Target, an XRE family transcriptional regulator from Brevundimonas: MNSDREQEGAVGNVTGAQLRAARGLLNMSVSDLSERTGLAINTIRKAEKTNGPAEVTTASARLLVTTLESAGVLFIAADRHGAGVRLESPDQEPLRRRRDKPSA

Starting minibinder: SLEALADEVLEAAFESPAVREFARENGIPWAEVISGIYLAVRAANGEPPSPADIRPGIYAEREGSKVEIRFRDRVVPFAELLRLIRRDRQ

Predicted structure:
């Protein structure tokens, strides 16, 4: 199994749904992403408009994915499951940082 | 094509340990350095920035044969980054 090629496929085939979801995980606005990537706001809005493959150039798609990955998102290519995103941050959040009830 | 050239430069930049080191040494987030390189490729090929591009904290300008990248309050020659990329590709 060649996971490297599948990961590159995810970058090259990133979907608008994945981009919107990634921004949601980070609580990042389109304006924030524009400032971090150098891409125009309208370019980002066009990329996110569809649920399918983002309507942007390959270079713009890579910039978007790279920036969101640097902010802590992992992009997951579609396989037998649909494409997705998750937080790459170390397991600090999944263990629920504070599952315990705060003591008084 | 120009898009193919931009993709090749970006691919090499993404894979360059020297570019990562440059980012770290200069206190510039690596992703921003990559974005700056992308903008510089566009500027080198004569593509004007969009109006929204003028507002980001990162932009690139071409004057004659020189291209410079601004990372907020830092200015870096594109040629410097290209030399780093070429070193890693050889």
């Amino acid at each position: 199994m060649n996971s490297d090629r599948e990961q590159e496929g995810a970058v090259g085939n990133v979907t608008g749904a994945q981009l919107r979801a990634a921004r949601g995980l980070l609580n990042m606005s389109v304006s924030d992403l524009s400032e971090r990537t150098g891409l125009a706001i309208n370019t980002i809005r066009k990329a996110e408009k569809t649920n399918g493959p983002a309507e942007v150039t390959t270079a713009s798609a890579r910039l978007l994915v790279t920036t969101l990955e640097s902010a802590g998102v992992l992009f997951i290519a579609a396989d037998r499951h649909g494409a997705g995103v998750r937080l790459e941050s170390p397991d600090q959040e999944p263990l629920r940082r504070r599952r315990d009830k705060p003591s008084a | 094509s120009l898009e193919a050239l931009a993709d090749e430069v970006l691919e090499a930049a993404f894979e360059s340990p020297a570019v990562r080191e440059f980012a770290r040494e200069n206190g510039i987030p690596w992703a921003e350095v990559i974005s700056g390189i992308y903008l510089a490729v566009r500027a080198a090929n004569g593509e004007p920035p969009s109006p929204a591009d003028i507002r980001p904290g990162i932009y690139a300008e071409r004057e004659g044969s020189k291209v410079e990248i601004r990372f907020r309050d830092r200015v870096v020659p594109f040629a410097e980054l290209l030399r780093l990329i070429r070193r890693d590709r050889q």

None of these binders was made or assayed, so all structures and binding effects are predictions.

## Step 1: E11L and S35Q

Problem: What do E11L in the binder's helix 1 and S35Q in helix 3 do?

Solution: Computed binding goes down, so the starting design remains the parent sequence. Binder Glu11 forms a salt bridge with target Arg62, while binder Ser35 rests against target Thr37 and hydrogen-bonds to its backbone. Leucine cannot form that bridge and glutamine may be too long, but the variant has no reliable pose and neither swap can be singled out.

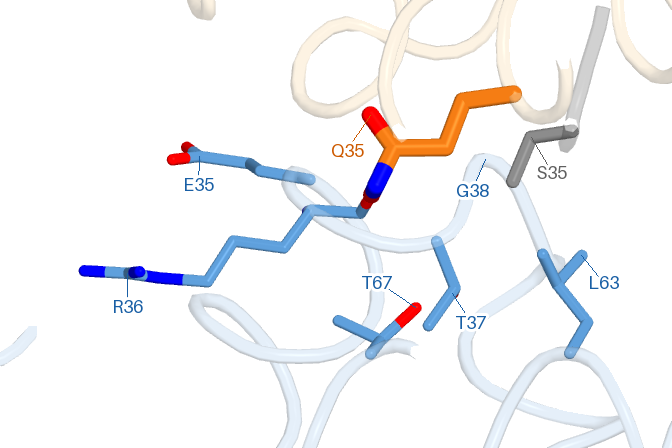
S35Q, with the old side chain in gray, the new in orange, and target residues including Arg36 and Thr37 in blue. Each close-up shows one of several predicted models, with close polar atoms joined by dashes; the text counts only contacts that most of the models share.

## Step 2: D7S and Y38V

Problem: How do D7S in helix 1 and Y38V in helix 3 fare?

Solution: The pair is predicted to be deleterious and is dropped. Binder Asp7 only grazes target Ala59, whereas binder Tyr38 lies against target Leu39 and Leu63. Valine may be too short to reach those leucines, though the variant's placement is uncertain and either swap could be responsible.

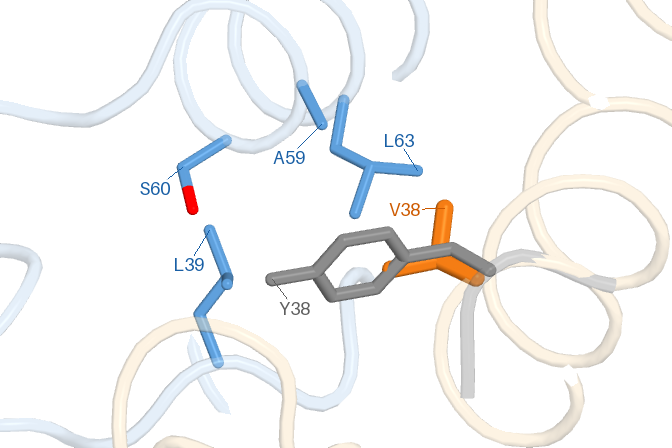
Y38V, overlaid on the parent pose, with target Leu39 and Leu63.

## Step 3: F14D and S35G

Problem: What follows from F14D in helix 1 with S35G?

Solution: The variant is less likely to bind, by the model, and has no dependable pose. Binder Phe14 covers target Arg62 and Thr66, a surface that the small, charged aspartate probably cannot fill. Glycine removes the side chain facing target Thr37 and may also loosen the helix.

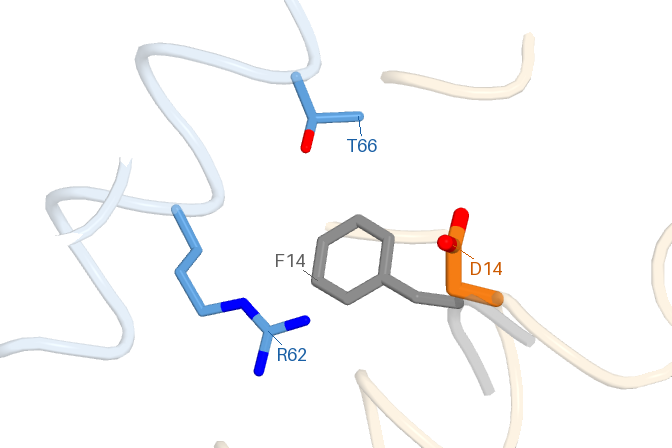
F14D, overlaid on the parent pose, with target Arg62 and Thr66.

## Step 4: L39M

Problem: What does L39M in helix 3 do?

Solution: It is predicted to be beneficial and enters the parent sequence. Binder Leu39 hardly reaches target Gly38, while methionine settles against both Thr37 and Gly38. Its longer, flexible chain seems to suit the spot where the target helix gives way to a loop.

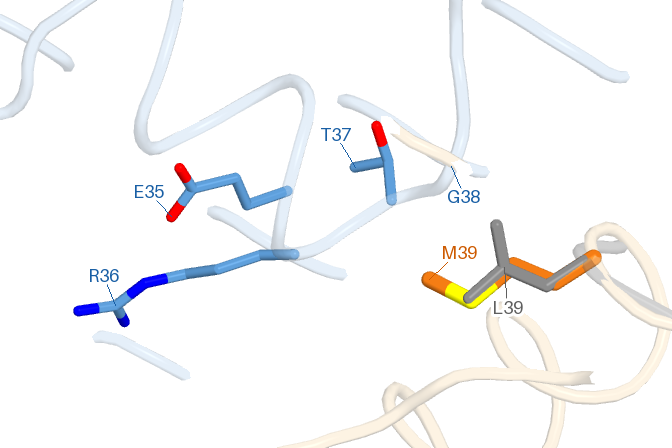
L39M near target Thr37 and Gly38, with the old binder overlaid on the new pose.

## Step 5: S35L

Problem: How does helix 3 take S35L?

Solution: Computed binding goes down sharply. In the parent sequence, binder Ser35 sits against target Thr37 and now hydrogen-bonds to the backbone of target Arg36. The variant cannot be placed reliably, plausibly because leucine lacks the hydroxyl and crowds a close approach.

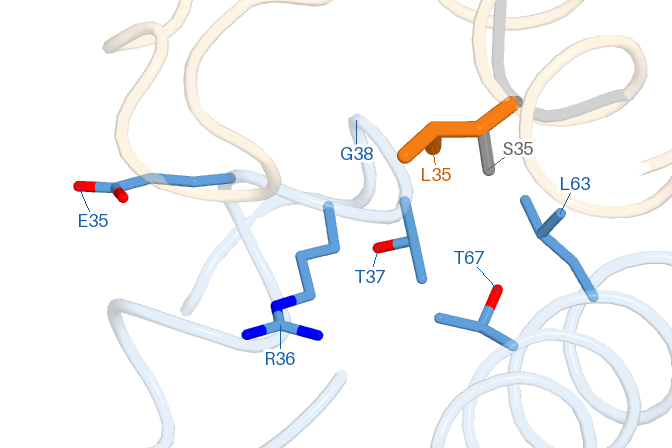
S35L, overlaid on the parent pose, with target Arg36 and Thr37.

## Step 6: Y38I

Problem: What is the effect of Y38I in helix 3?

Solution: It is computed to be strongly unfavorable. Binder Tyr38 spans target Gly38, Leu39 and Leu63, and no trustworthy pose emerges with isoleucine. Hydrophobic character alone seems insufficient without the reach and flat face of the ring.

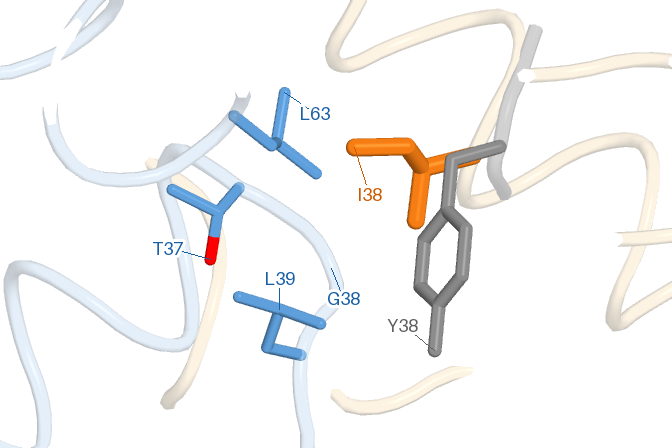
Y38I, overlaid on the parent pose, with target Gly38, Leu39 and Leu63.

## Step 7: S35E

Problem: What happens with S35E in helix 3?

Solution: The variant is far less likely to bind, by the model, and its pose is unresolved. Glutamate is polar, but it cannot donate a hydrogen bond to the target backbone as serine can. Like glutamine and leucine, it may also be too large beside target Thr37.

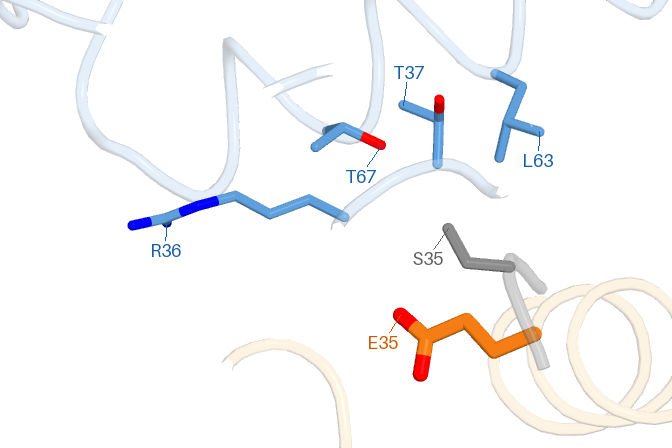
S35E with target Arg36, Thr37, Leu63 and Thr67.

## Step 8: E8R and D53Q

Problem: How do E8R in helix 1 and D53Q in helix 4 fare?

Solution: Computed binding goes up, and both swaps join the parent sequence. Neither position touches the target consistently, before or after, so contacts do not explain the gain. The pair makes the binder less negative, which might matter, but the credit cannot be divided.

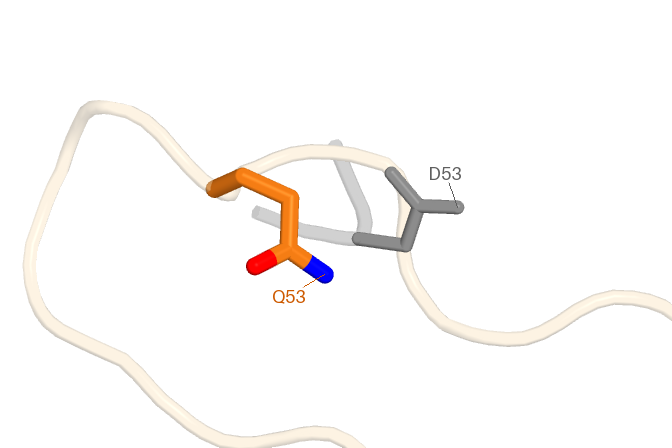
D53Q, with the old binder overlaid on the new pose and no target residue near enough to draw.

## Step 9: E15F

Problem: What does E15F in helix 1 do?

Solution: It is predicted to diminish binding greatly. In the current parent sequence, binder Glu15 forms a salt bridge with target Arg62, which the uncharged phenylalanine merely brushes. Other contacts shift too: binder Asp7 trades target Thr57 for a hydrogen bond to the Ala59 backbone, binder Glu3 meets target Thr57, and binder Phe14 leaves target Leu63. The bridge may help hold the whole helix in position.

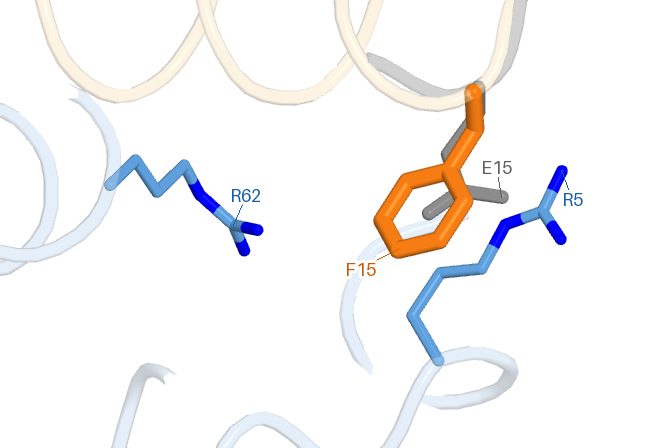
E15F near target Arg5 and Arg62, with the old binder overlaid on the new pose.

## Step 10: I34F

Problem: How does helix 3 respond to I34F?

Solution: The swap is predicted to be highly deleterious. Binder Ile34 rests on target Leu63, but phenylalanine lies on target Thr66 instead, and binder Phe14 loses its own contact there. The larger ring appears to displace a neighbor while abandoning a good hydrophobic partner.

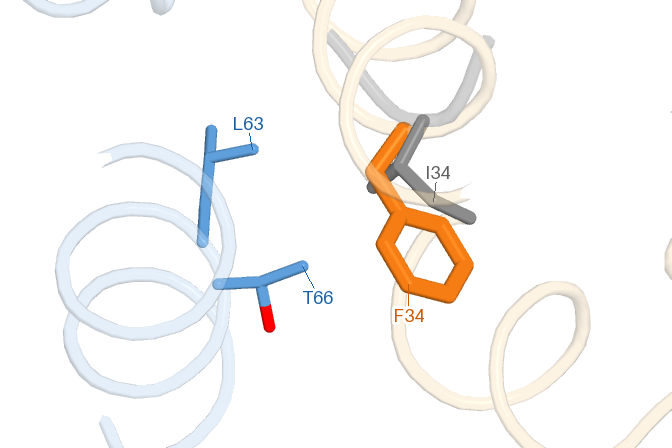
I34F with target Leu63 and Thr66.

## Step 11: P56R

Problem: What comes of P56R in helix 4?

Solution: It is predicted to boost binding greatly and is carried forward. Binder Pro56 has no stable target contact, whereas arginine lies along target Glu35 and Arg36. The added packing apparently outweighs both the like charge of Arg36 and the loss of contact between binder Trp30 and target Thr66. Removing proline may also steady the helix.

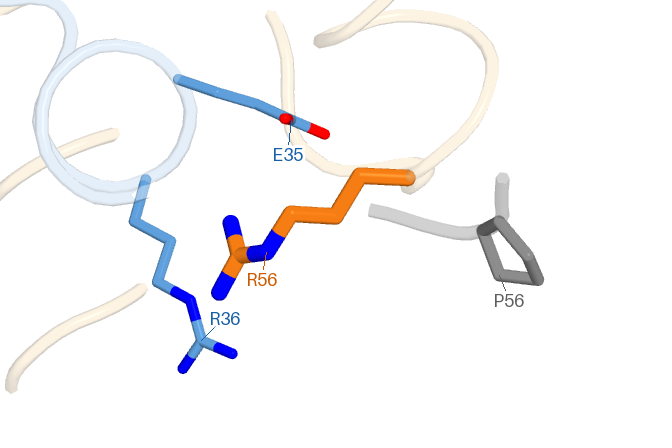
P56R with target Glu35 and Arg36.

## Step 12: Q53R

Problem: What does Q53R in helix 4 do?

Solution: It is predicted to be neutral, and the parent sequence keeps glutamine. Binder Gln53 by now leans on target Glu35. Arginine adds a salt bridge to that residue, hydrogen bonds to the backbone of target Ser34 and Glu35, and packing against target Gly38. The cost of ordering and desolvating a long, charged side chain may cancel these gains.

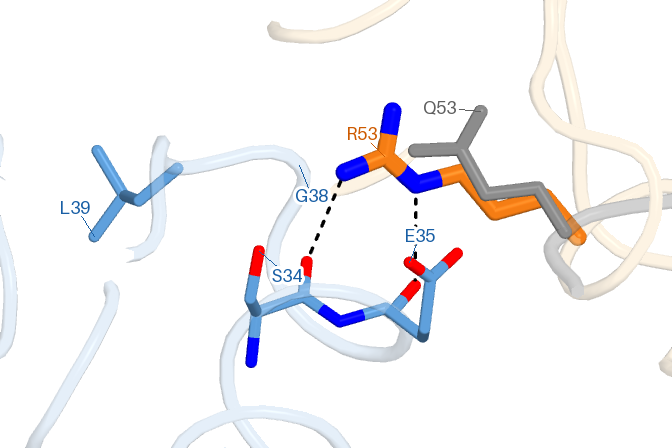
Q53R with target Ser34, Glu35 and Gly38.

## Step 13: R56V

Problem: How does R56V in helix 4 fare?

Solution: It is computed to be unfavorable. Binder Arg56 extends over target Glu35 and Arg36, while valine scarcely reaches Glu35. Since both valine and proline trail arginine, reach probably matters here beyond any benefit of removing proline.

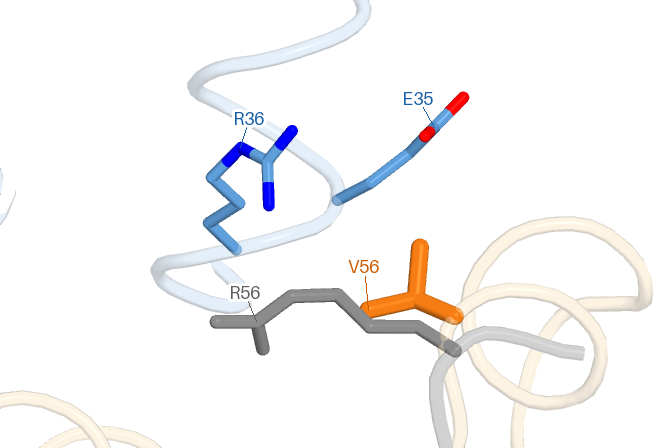
R56V with target Glu35 and Arg36.

## Step 14: I34H and A52H

Problem: What happens with I34H in helix 3 and A52H in helix 4?

Solution: Computed binding drops steeply. Binder His52 touches target Glu35 as alanine does, but binder His34 retains little of isoleucine's contact with target Leu63. Binder Phe14 also leaves target Thr66, and binder Glu15 loses its bridge to target Arg62. A polar ring probably suits Leu63 poorly, although neither swap is tested alone.

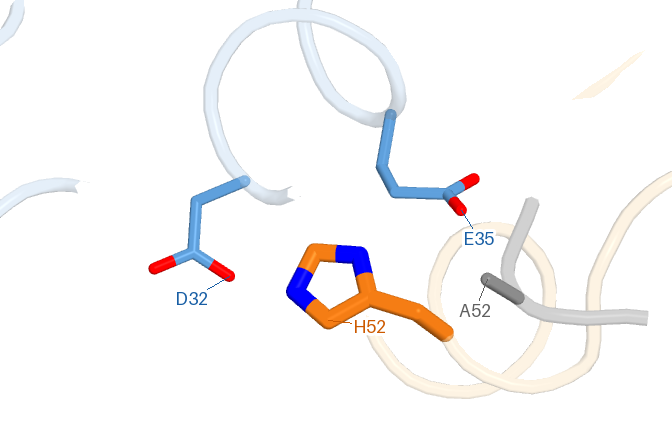
A52H with target Asp32 and Glu35.

## Step 15: F14V and A52I

Problem: What do F14V in helix 1 and A52I in helix 4 do?

Solution: Together they make the design much less likely to bind, by the model. Binder Phe14 covers target Arg62, Leu63 and Thr66, while valine meets Ala59 and Arg62. Binder residue 52 stays against target Glu35. Binder Asp7 leaves target Ala59 and binder Tyr38 leaves target Leu63, though binder Ser35 and Arg56 gain hydrogen bonds to the target backbone. Thinner packing around Leu63 is a plausible cause, but A52I may contribute.

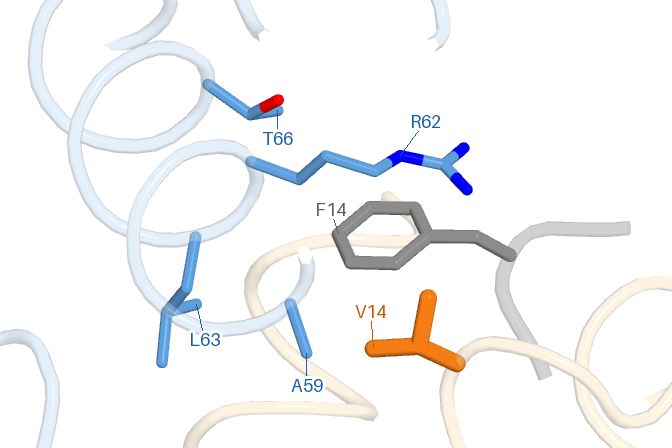
F14V with target Ala59, Arg62, Leu63 and Thr66.

## Step 16: E15D

Problem: How does helix 1 take E15D?

Solution: Computed binding is essentially unchanged, and binder Glu15 stays. Aspartate preserves the salt bridge to target Arg62. Set beside E15F, this suggests that negative charge matters more here than exact length.

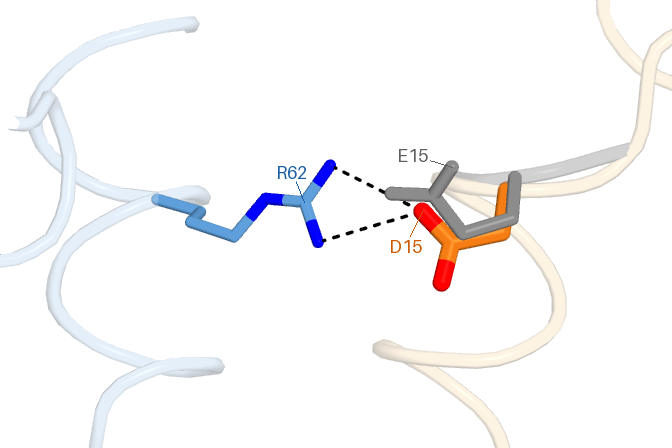
E15D with target Arg62.

## Step 17: M39H

Problem: What is the effect of M39H in helix 3?

Solution: The swap is computed to be very unfavorable. Binder Met39 nestles against target Gly38, whereas histidine only skims the target from Glu35 to Gly38, and binder Phe14 loses target Thr66. A rigid, polar ring may be unable to follow this surface as methionine does.

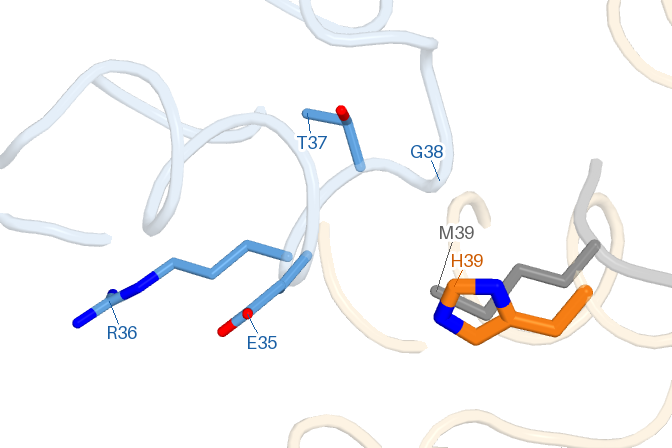
M39H with target Glu35, Arg36, Thr37 and Gly38.

## Step 18: M39R

Problem: How does M39R fare at the same position?

Solution: It is predicted to diminish binding. Arginine keeps the contact with target Gly38, and binder Ser35 gains a hydrogen bond to the backbone of target Thr37, so the contacts do not account for the decline. An uncharged chain may simply be easier to bury here.

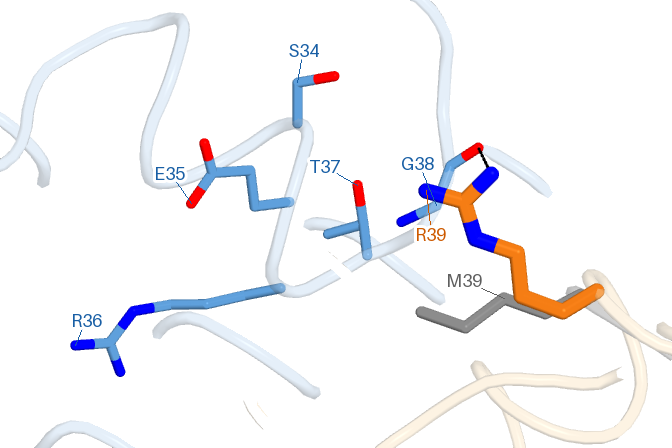
M39R with target residues Ser34 through Gly38.

## Step 19: M39R and P77S

Problem: What happens when M39R is paired with P77S in strand 3?

Solution: The pair is predicted to be severely deleterious and is dropped. Binder Arg39 again lies against target Gly38, and binder Trp30 regains target Thr66. Neither proline nor serine at binder position 77 has a lasting target contact. The loss exceeds that of M39R alone, suggesting an indirect cost of P77S, perhaps through the binder's fold.

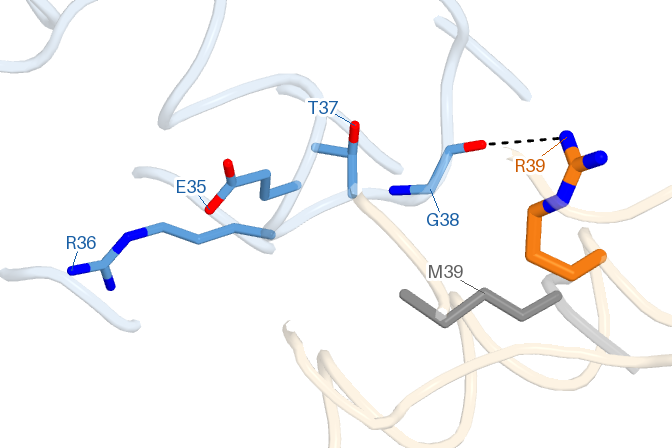
M39R with target Glu35, Arg36, Thr37 and Gly38.

## What the predictions favor

The top-ranked design comes from step 11. It carries E8R, L39M, D53Q and P56R, has a confidently modelled interface, and is predicted to be far more likely to bind than the start.

Its sequence: SLEALADRVLEAAFESPAVREFARENGIPWAEVISGIYMAVRAANGEPPSPAQIRRGIYAEREGSKVEIRFRDRVVPFAELLRLIRRDRQ

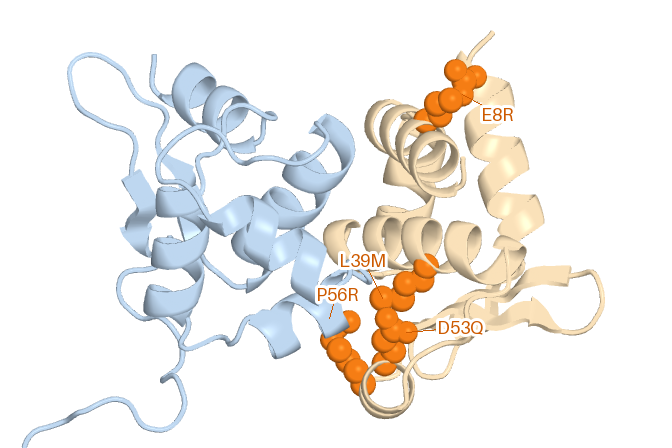
The final complex, with the target in pale blue, the binder in pale orange and side chains that differ from the start as orange spheres.

The predictions favor hydrophobic cover over target Leu63 and its neighbors, supplied by aromatic rings at binder positions 14 and 38, isoleucine at 34 and leucine at 10. Beside this patch, they favor glutamate or aspartate at binder position 15 to pair with target Arg62.

Along target Glu35 to Gly38, they favor a small hydrogen-bond donor, serine, at binder position 35, a flexible, uncharged methionine at 39 and a long arginine at 56. Glutamine and arginine serve about equally at binder position 53.

In the binder, the predictions argue against shrinking the rings at 14 and 38, enlarging Ser35, placing a ring at 34, removing the charge at 15, putting histidine or arginine at 39, or shortening Arg56. Pro77 is probably best kept too.